Nanobody design against a bacterial chagasin domain

The nanobody covered a surface made of a short helical turn, exposed strands and a loop bearing proline and tryptophan. Its target was a bacterial proteinase inhibitor I42 chagasin domain-containing protein. All structures and binding effects described here were computed, not measured.

Target sequence: MLRRAIFLALLLAPPAQAAETLRLNPGASTTLRLKENLSTGYSWRLDTAASESLDRVAVSDGGHKRGAEMPGAPGEHVWIIKGVAPGAATIAFAYQRPWEPAPVETRRVEVVVAPR

Starting nanobody: DVQLVESGGGLVQPGGSLRLSCAASGFTSSSYFMGWFRQAPGKEREFIGGIFVSIGITYYAVSVKGRFTISRDNSKNTLYLQMNSLRPEDTAVYYCAAKYWYYSTSPGTFDYWGQGTLVTVSS

A model of the two together, with the target as the first chain:
Amino acid sequence: MLRRAIFLALLLAPPAQAAETLRLNPGASTTLRLKENLSTGYSWRLDTAASESLDRVAVSDGGHKRGAEMPGAPGEHVWIIKGVAPGAATIAFAYQRPWEPAPVETRRVEVVVAPR
Amino acid sequence: DVQLVESGGGLVQPGGSLRLSCAASGFTSSSYFMGWFRQAPGKEREFIGGIFVSIGITYYAVSVKGRFTISRDNSKNTLYLQMNSLRPEDTAVYYCAAKYWYYSTSPGTFDYWGQGTLVTVSS
């Protein structure tokens, strides 16, 4: 008789912000702005592995927009999200350094592209 | 195809200066990150600094901040590492590396590496 206690290794993911839902007609676009400070090495990236149904949308890098006119001031990463095909998609973003494997923050955005 | 070629390594006295170059070719967009790494004998490869290419913002590891400067020629795909106030502990093979960043599926790893250039700081 070998009853082994199950130790659940709980990996604590970074805190995710509340999900945001966007509703788009096919062909329509919107912008999403995510705060970032590039002088720290942290930047937002699209996390395709954590995203779902990305064929329903087109996600484009709109670039970094500087906030204050001061060295090292934070800004925003601008993302352009376009409805492509009817259905639901989940877009996941990760805030991390390009040379480090783990994010320090994640963001999920739900997108519903309307029927035509 | 992306290729990275480093140059400018050599022997320099402590306190001296040296400038490394990394000629880059084959990128299809400016949405990439370029970095400098180094590996001293018997040690693991160390990230020392890099640049978000599309916007020109740089980051430096604490070990080199204030002594090393990263810049890029706007008219060329060439990354520079200006190394000042060199110390014997800066002796290493220096590598240029790059990755597409904003759509990357392999965070924390770099897809493109140069062959390295040796820097020796010795009296």

Numbering is sequential along each chain, not by an antibody scheme. Each trial changed the incumbent, the best binder so far, and was compared with it.

1. Y103M+P107G replaced a CDR3 tyrosine that touched target L46 and D61 and a proline resting on target R45. Predicted binding was improved, and the pair was kept. M103 met target V59, S60 and W79, G107 hydrogen-bonded to target Q96, and binder S104 gained backbone bonds with target L46 and T48. A more flexible loop may have settled closer to the strand.

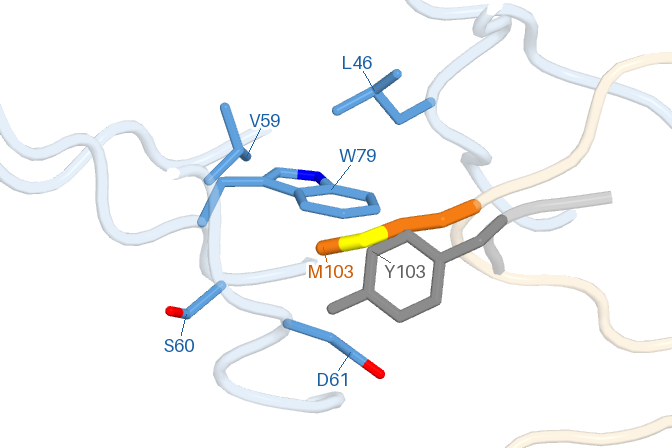
Y103M near target L46, V59, D61 and W79, with the old side chain gray, the new one orange and target residues blue. In every panel, a dashed line is a polar contact in that particular model; the text goes by what most predictions agree on, which may be fewer bonds.

2. G107Q+G108Y enlarged two CDR3 glycines, the first bonded to target Q96 and the second grazing target Q96, E100 and P101. The pair was computed to be unfavorable. Q107 reached target R45 and Y108 reached target P101, but binder S104 lost bonds to target R45 and L46. The added bulk probably shifted the loop.

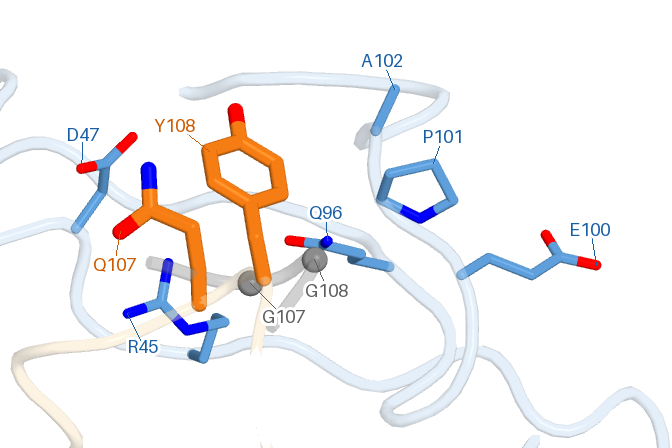
G107Q+G108Y near target R45, Q96, E100 and P101.

3. F52N+S104T changed a CDR2 ring lying on target S43 and P98 and a CDR3 serine bonded to target R45, L46 and T48. Predicted binding was essentially unchanged, so the incumbent stayed. N52 made no lasting contact, while T104 retained the backbone bonds, which presumably did not require serine.

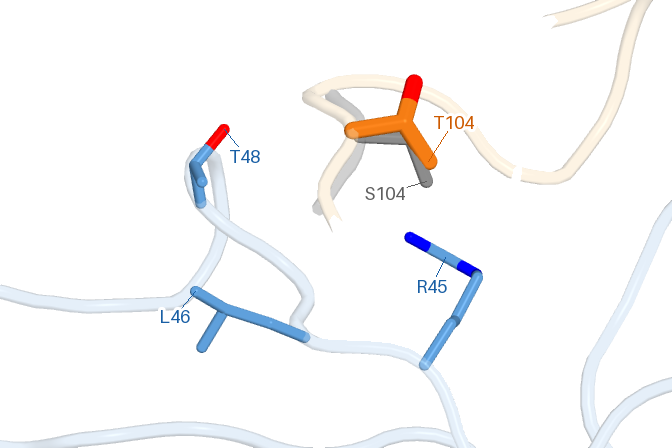
S104T beside target R45, L46 and T48.

4. W101Y+Y102G+T105H altered three CDR3 residues. W101 had touched target R45, Q96 and P98, Y102 target L46, D61 and H77, and T105 target T48. The combination was predicted to be deleterious. Y101 lay against target H77, G102 kept the backbone bond to target L46, and H105 had no stable partner. Losing the tryptophan's contacts may have contributed.

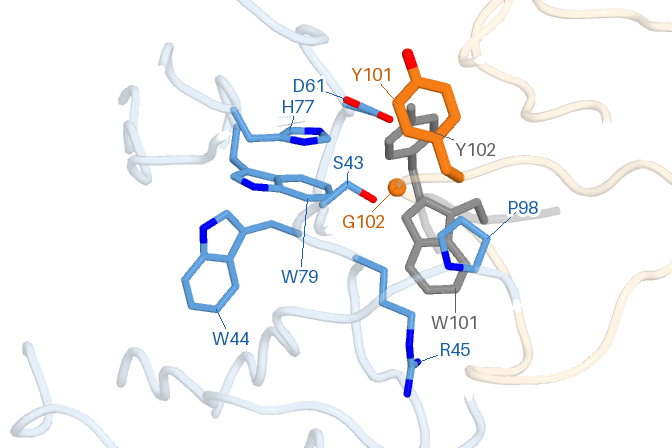
W101Y+Y102G near target R45, D61, H77 and P98.

5. G107S+F110S replaced the glycine bonded to target Q96 and a CDR3 ring against target P98 and W99. The result was predicted to be neutral, and neither change was kept. Neither serine held a contact, but binder framework residue F37 now met target W99, possibly compensating.

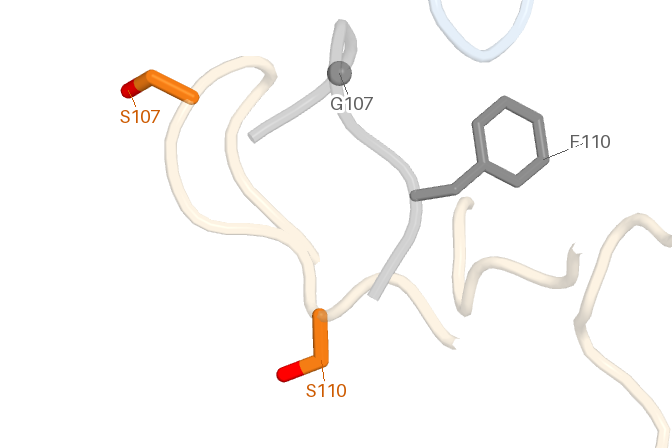
G107S+F110S, with the old binder overlaid on the new pose and no target residue close enough to draw.

6. I57T+Y59F changed CDR2, where both residues touched target L38. Y59 also bonded to that residue's backbone and lay against target G41 and W99. Predicted binding was reduced. T57 only grazed target L38, while F59 spread across target L38 to G41 and W99 without a hydrogen bond. Either the smaller nonpolar surface at 57 or the missing hydroxyl could have mattered.

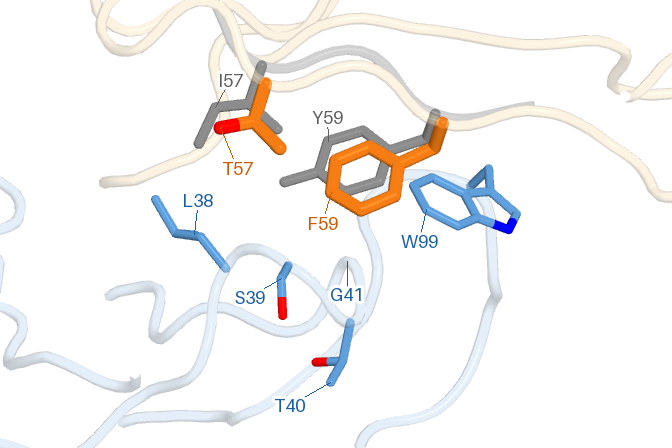
I57T+Y59F beside target L38, T40, G41 and W99.

7. M103Y+T105S replaced the methionine on target V59, S60 and W79 and the threonine whose backbone bonded to target T48. With predicted binding about the same, the incumbent stood. S105 kept its bond, and Y103 added bonds to the backbone of target V59 and D61. These may only have repaid the cost of displacing water.

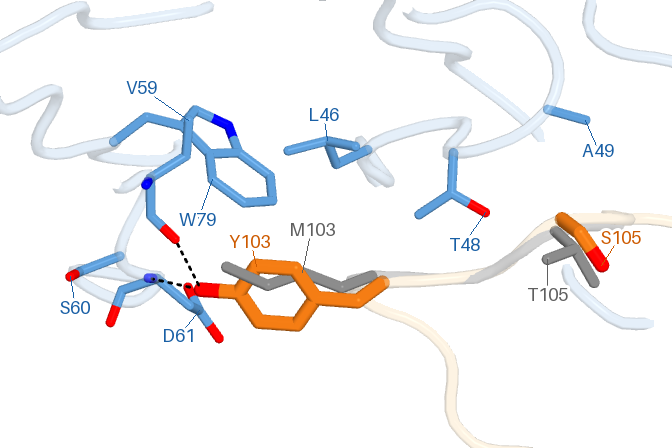
M103Y+T105S near target T48, V59, D61 and W79.

8. I57M+W101Y exchanged the isoleucine on target L38 and the tryptophan spanning target R45, Q96 and P98. This was computed to be unfavorable. M57 touched target L38 and S39, while Y101 reached only target S43 and P98. The smaller ring probably fitted less well, although its effect was not isolated.

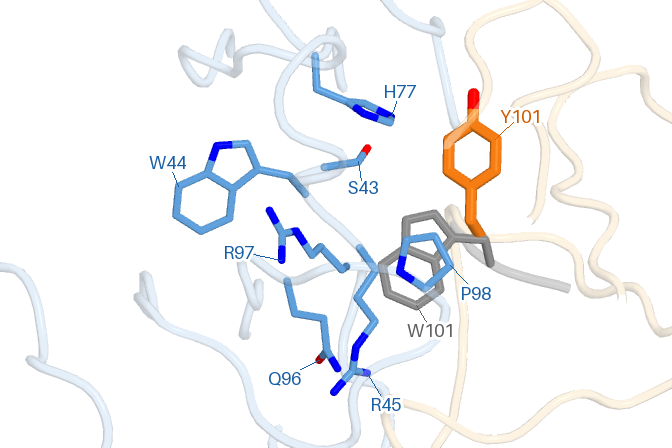
W101Y among target S43, R45, Q96 and P98.

9. Y102I+S104K+G107K changed CDR3 where Y102 touched target L46, D61 and H77, S104 bonded to target R45, L46 and T48, and G107 bonded to target Q96. Predicted binding was greatly reduced. I102 found packing around target L46 and W79, but it and K104 lost their backbone bonds to target L46, and K107 made no lasting contact. Two positive charges near target R45 may have displaced the loop.

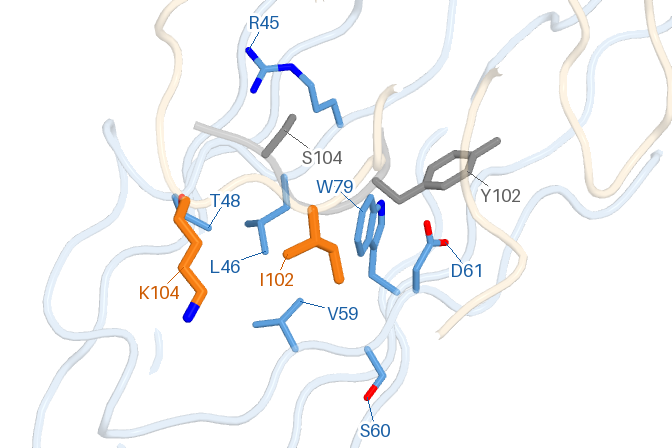
Y102I+S104K near target R45, L46, T48 and W79.

10. F33Y+W101D altered a CDR1 ring on target P98 and W99 and the tryptophan on target R45, Q96 and P98. The pair was predicted to be neutral and was not adopted. Y33 preserved both contacts, whereas D101 merely brushed target S43 and R45. The contacts did not explain why losing the tryptophan was tolerated here.

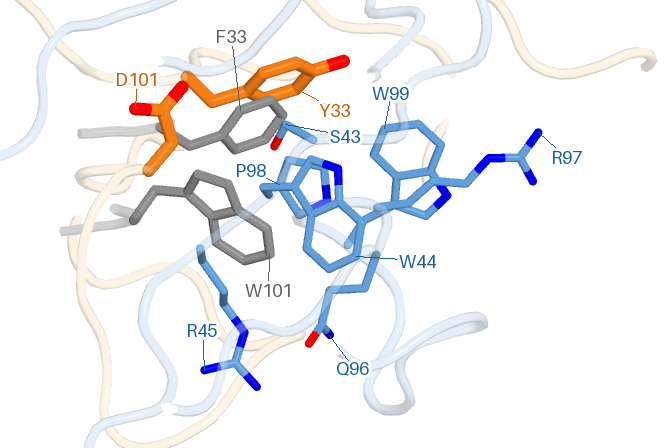
F33Y+W101D near target S43, R45, P98 and W99.

11. F33M+Y59M replaced two rings, the first on target P98 and W99, the second on target L38, G41 and W99. Together they were predicted to be deleterious. M33 kept its partners, but M59 lost target L38, and binder K99 and G107 lost hydrogen bonds. Flexible chains may have supported target W99 less well than flat rings.

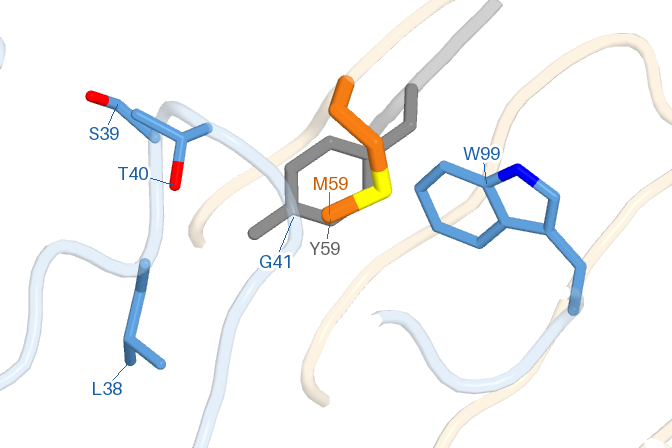
Y59M beside target L38, G41 and W99.

12. Y102S+M103Y changed neighbors that packed, respectively, against target D61 and H77 and target V59, S60 and W79. Predicted binding was effectively unchanged, leaving the incumbent in place. S102 retained the backbone bond to target L46 and bonded to target D61, while Y103 bonded to the backbone of target V59 and D61. A ring at binder position 102 appeared dispensable.

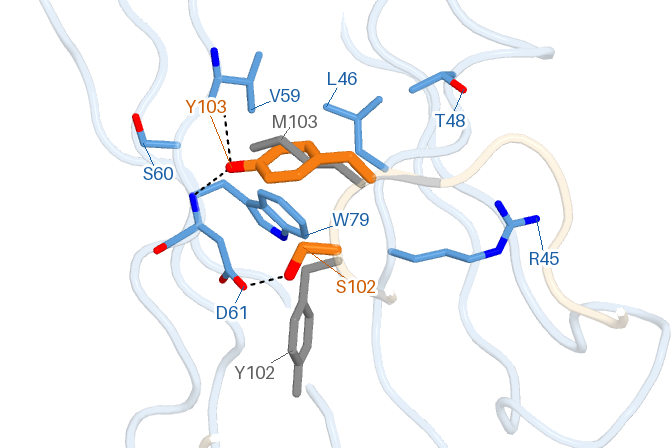
Y102S+M103Y near target L46, V59, D61 and W79.

13. F52I+Y59E replaced the CDR2 rings on target S43 and P98 and on target L38, G41 and W99. The pair was computed to be strongly unfavorable. I52 retained only target P98, and E59 only target W99. Since losing F52 had been tolerated in trial 3, the likelier cause was trading the tyrosine for a charge on this largely nonpolar patch.

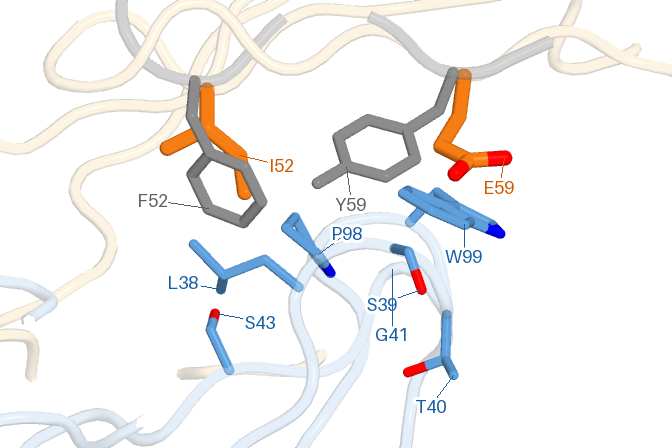
F52I+Y59E near target L38, G41, P98 and W99.

14. I55S+Y102G shortened a CDR2 isoleucine on target L38 and removed the ring against target D61 and H77. The changes were predicted to be beneficial and entered the incumbent. S55 hardly reached target L38, but binder F52 gained target L38 and G41, and G102 kept its bond to target L46. Less bulk may have let the loops reseat, though Y102G had also featured in the unfavorable trial 4.

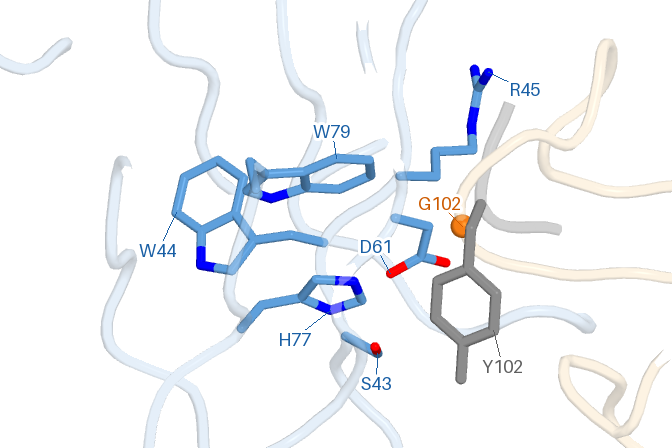
Y102G near target R45, D61, H77 and W79.

15. W101Y+M103V replaced the tryptophan, now bonded to target S43 and touching target R45, Q96 and P98, and the methionine, now on target L46 and D61. Predicted binding was reduced. Y101 kept only target S43, and V103 only target L46. The lost packing apparently outweighed new hydrogen bonds from binder S104.

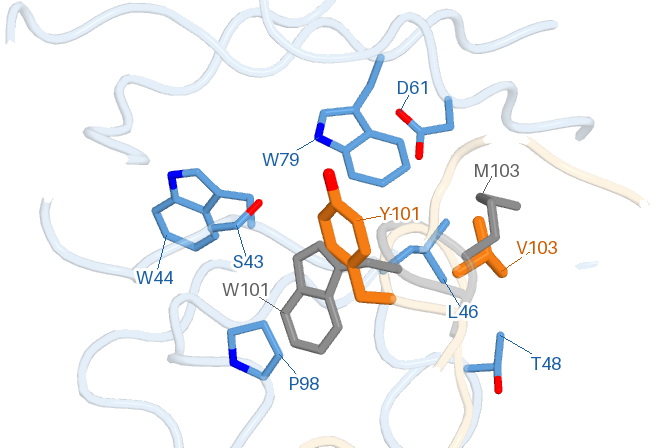
W101Y+M103V near target S43, L46, D61 and P98.

16. F52W+K99I+S104G changed the CDR2 ring on target L38, G41, S43 and P98, a CDR3 lysine on target P98, and a serine now only skimming target R45 and L46. The set was computed to be favorable and was kept. W52 bonded to the backbone of target L38 and packed against target L38, S43 and P98, while I99 and G104 made little or no contact. The indole's hydrogen-bond donor plausibly helped, but no change was tested alone.

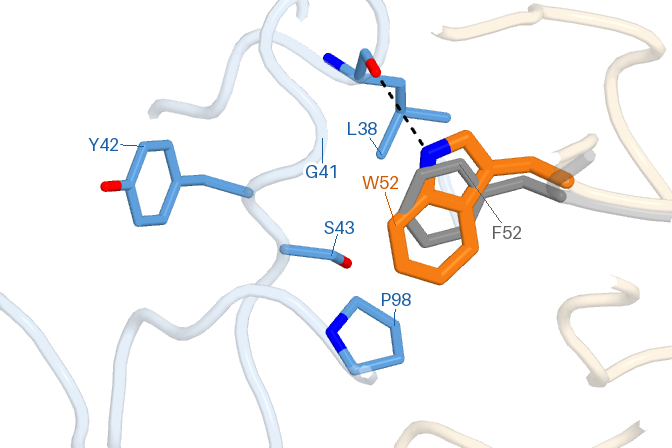
F52W beside target L38, G41, S43 and P98.

The best design came from trial 16 and carried F52W+I55S+K99I+Y102G+Y103M+S104G+P107G. Its predicted binding was greatly improved over the start, and its interface was modelled with confidence.

Final nanobody: DVQLVESGGGLVQPGGSLRLSCAASGFTSSSYFMGWFRQAPGKEREFIGGIWVSSGITYYAVSVKGRFTISRDNSKNTLYLQMNSLRPEDTAVYYCAAIYWGMGTSGGTFDYWGQGTLVTVSS

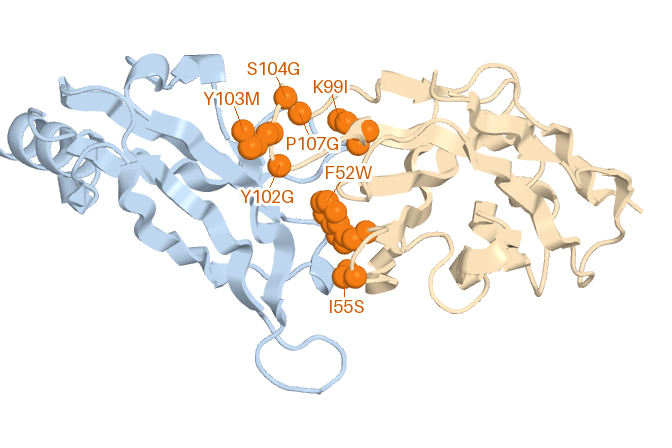
The final complex, with the target pale blue, the binder pale orange and side chains that differ from the start as orange spheres.

The predictions favored an aromatic cradle around target P98 and W99, formed by binder F33, F37, F47, Y59 and F110, although F110 was expendable in one pairing. Near target L38 they favored binder W52, I57 and Y59, combining nonpolar packing with hydrogen-bond donors, alongside a small residue at 55. Along the target strands they favored binder W101 across target S43, R45 and Q96, methionine or tyrosine at binder 103, and small residues at binder 102, 104, 107 and 108, with the CDR3 backbone bonding to target R45, L46 and P98. The changes to avoid, each seen only in combination, were replacing binder Y59 or I57, introducing W101Y, and adding bulk at 107 and 108 or lysines near target R45.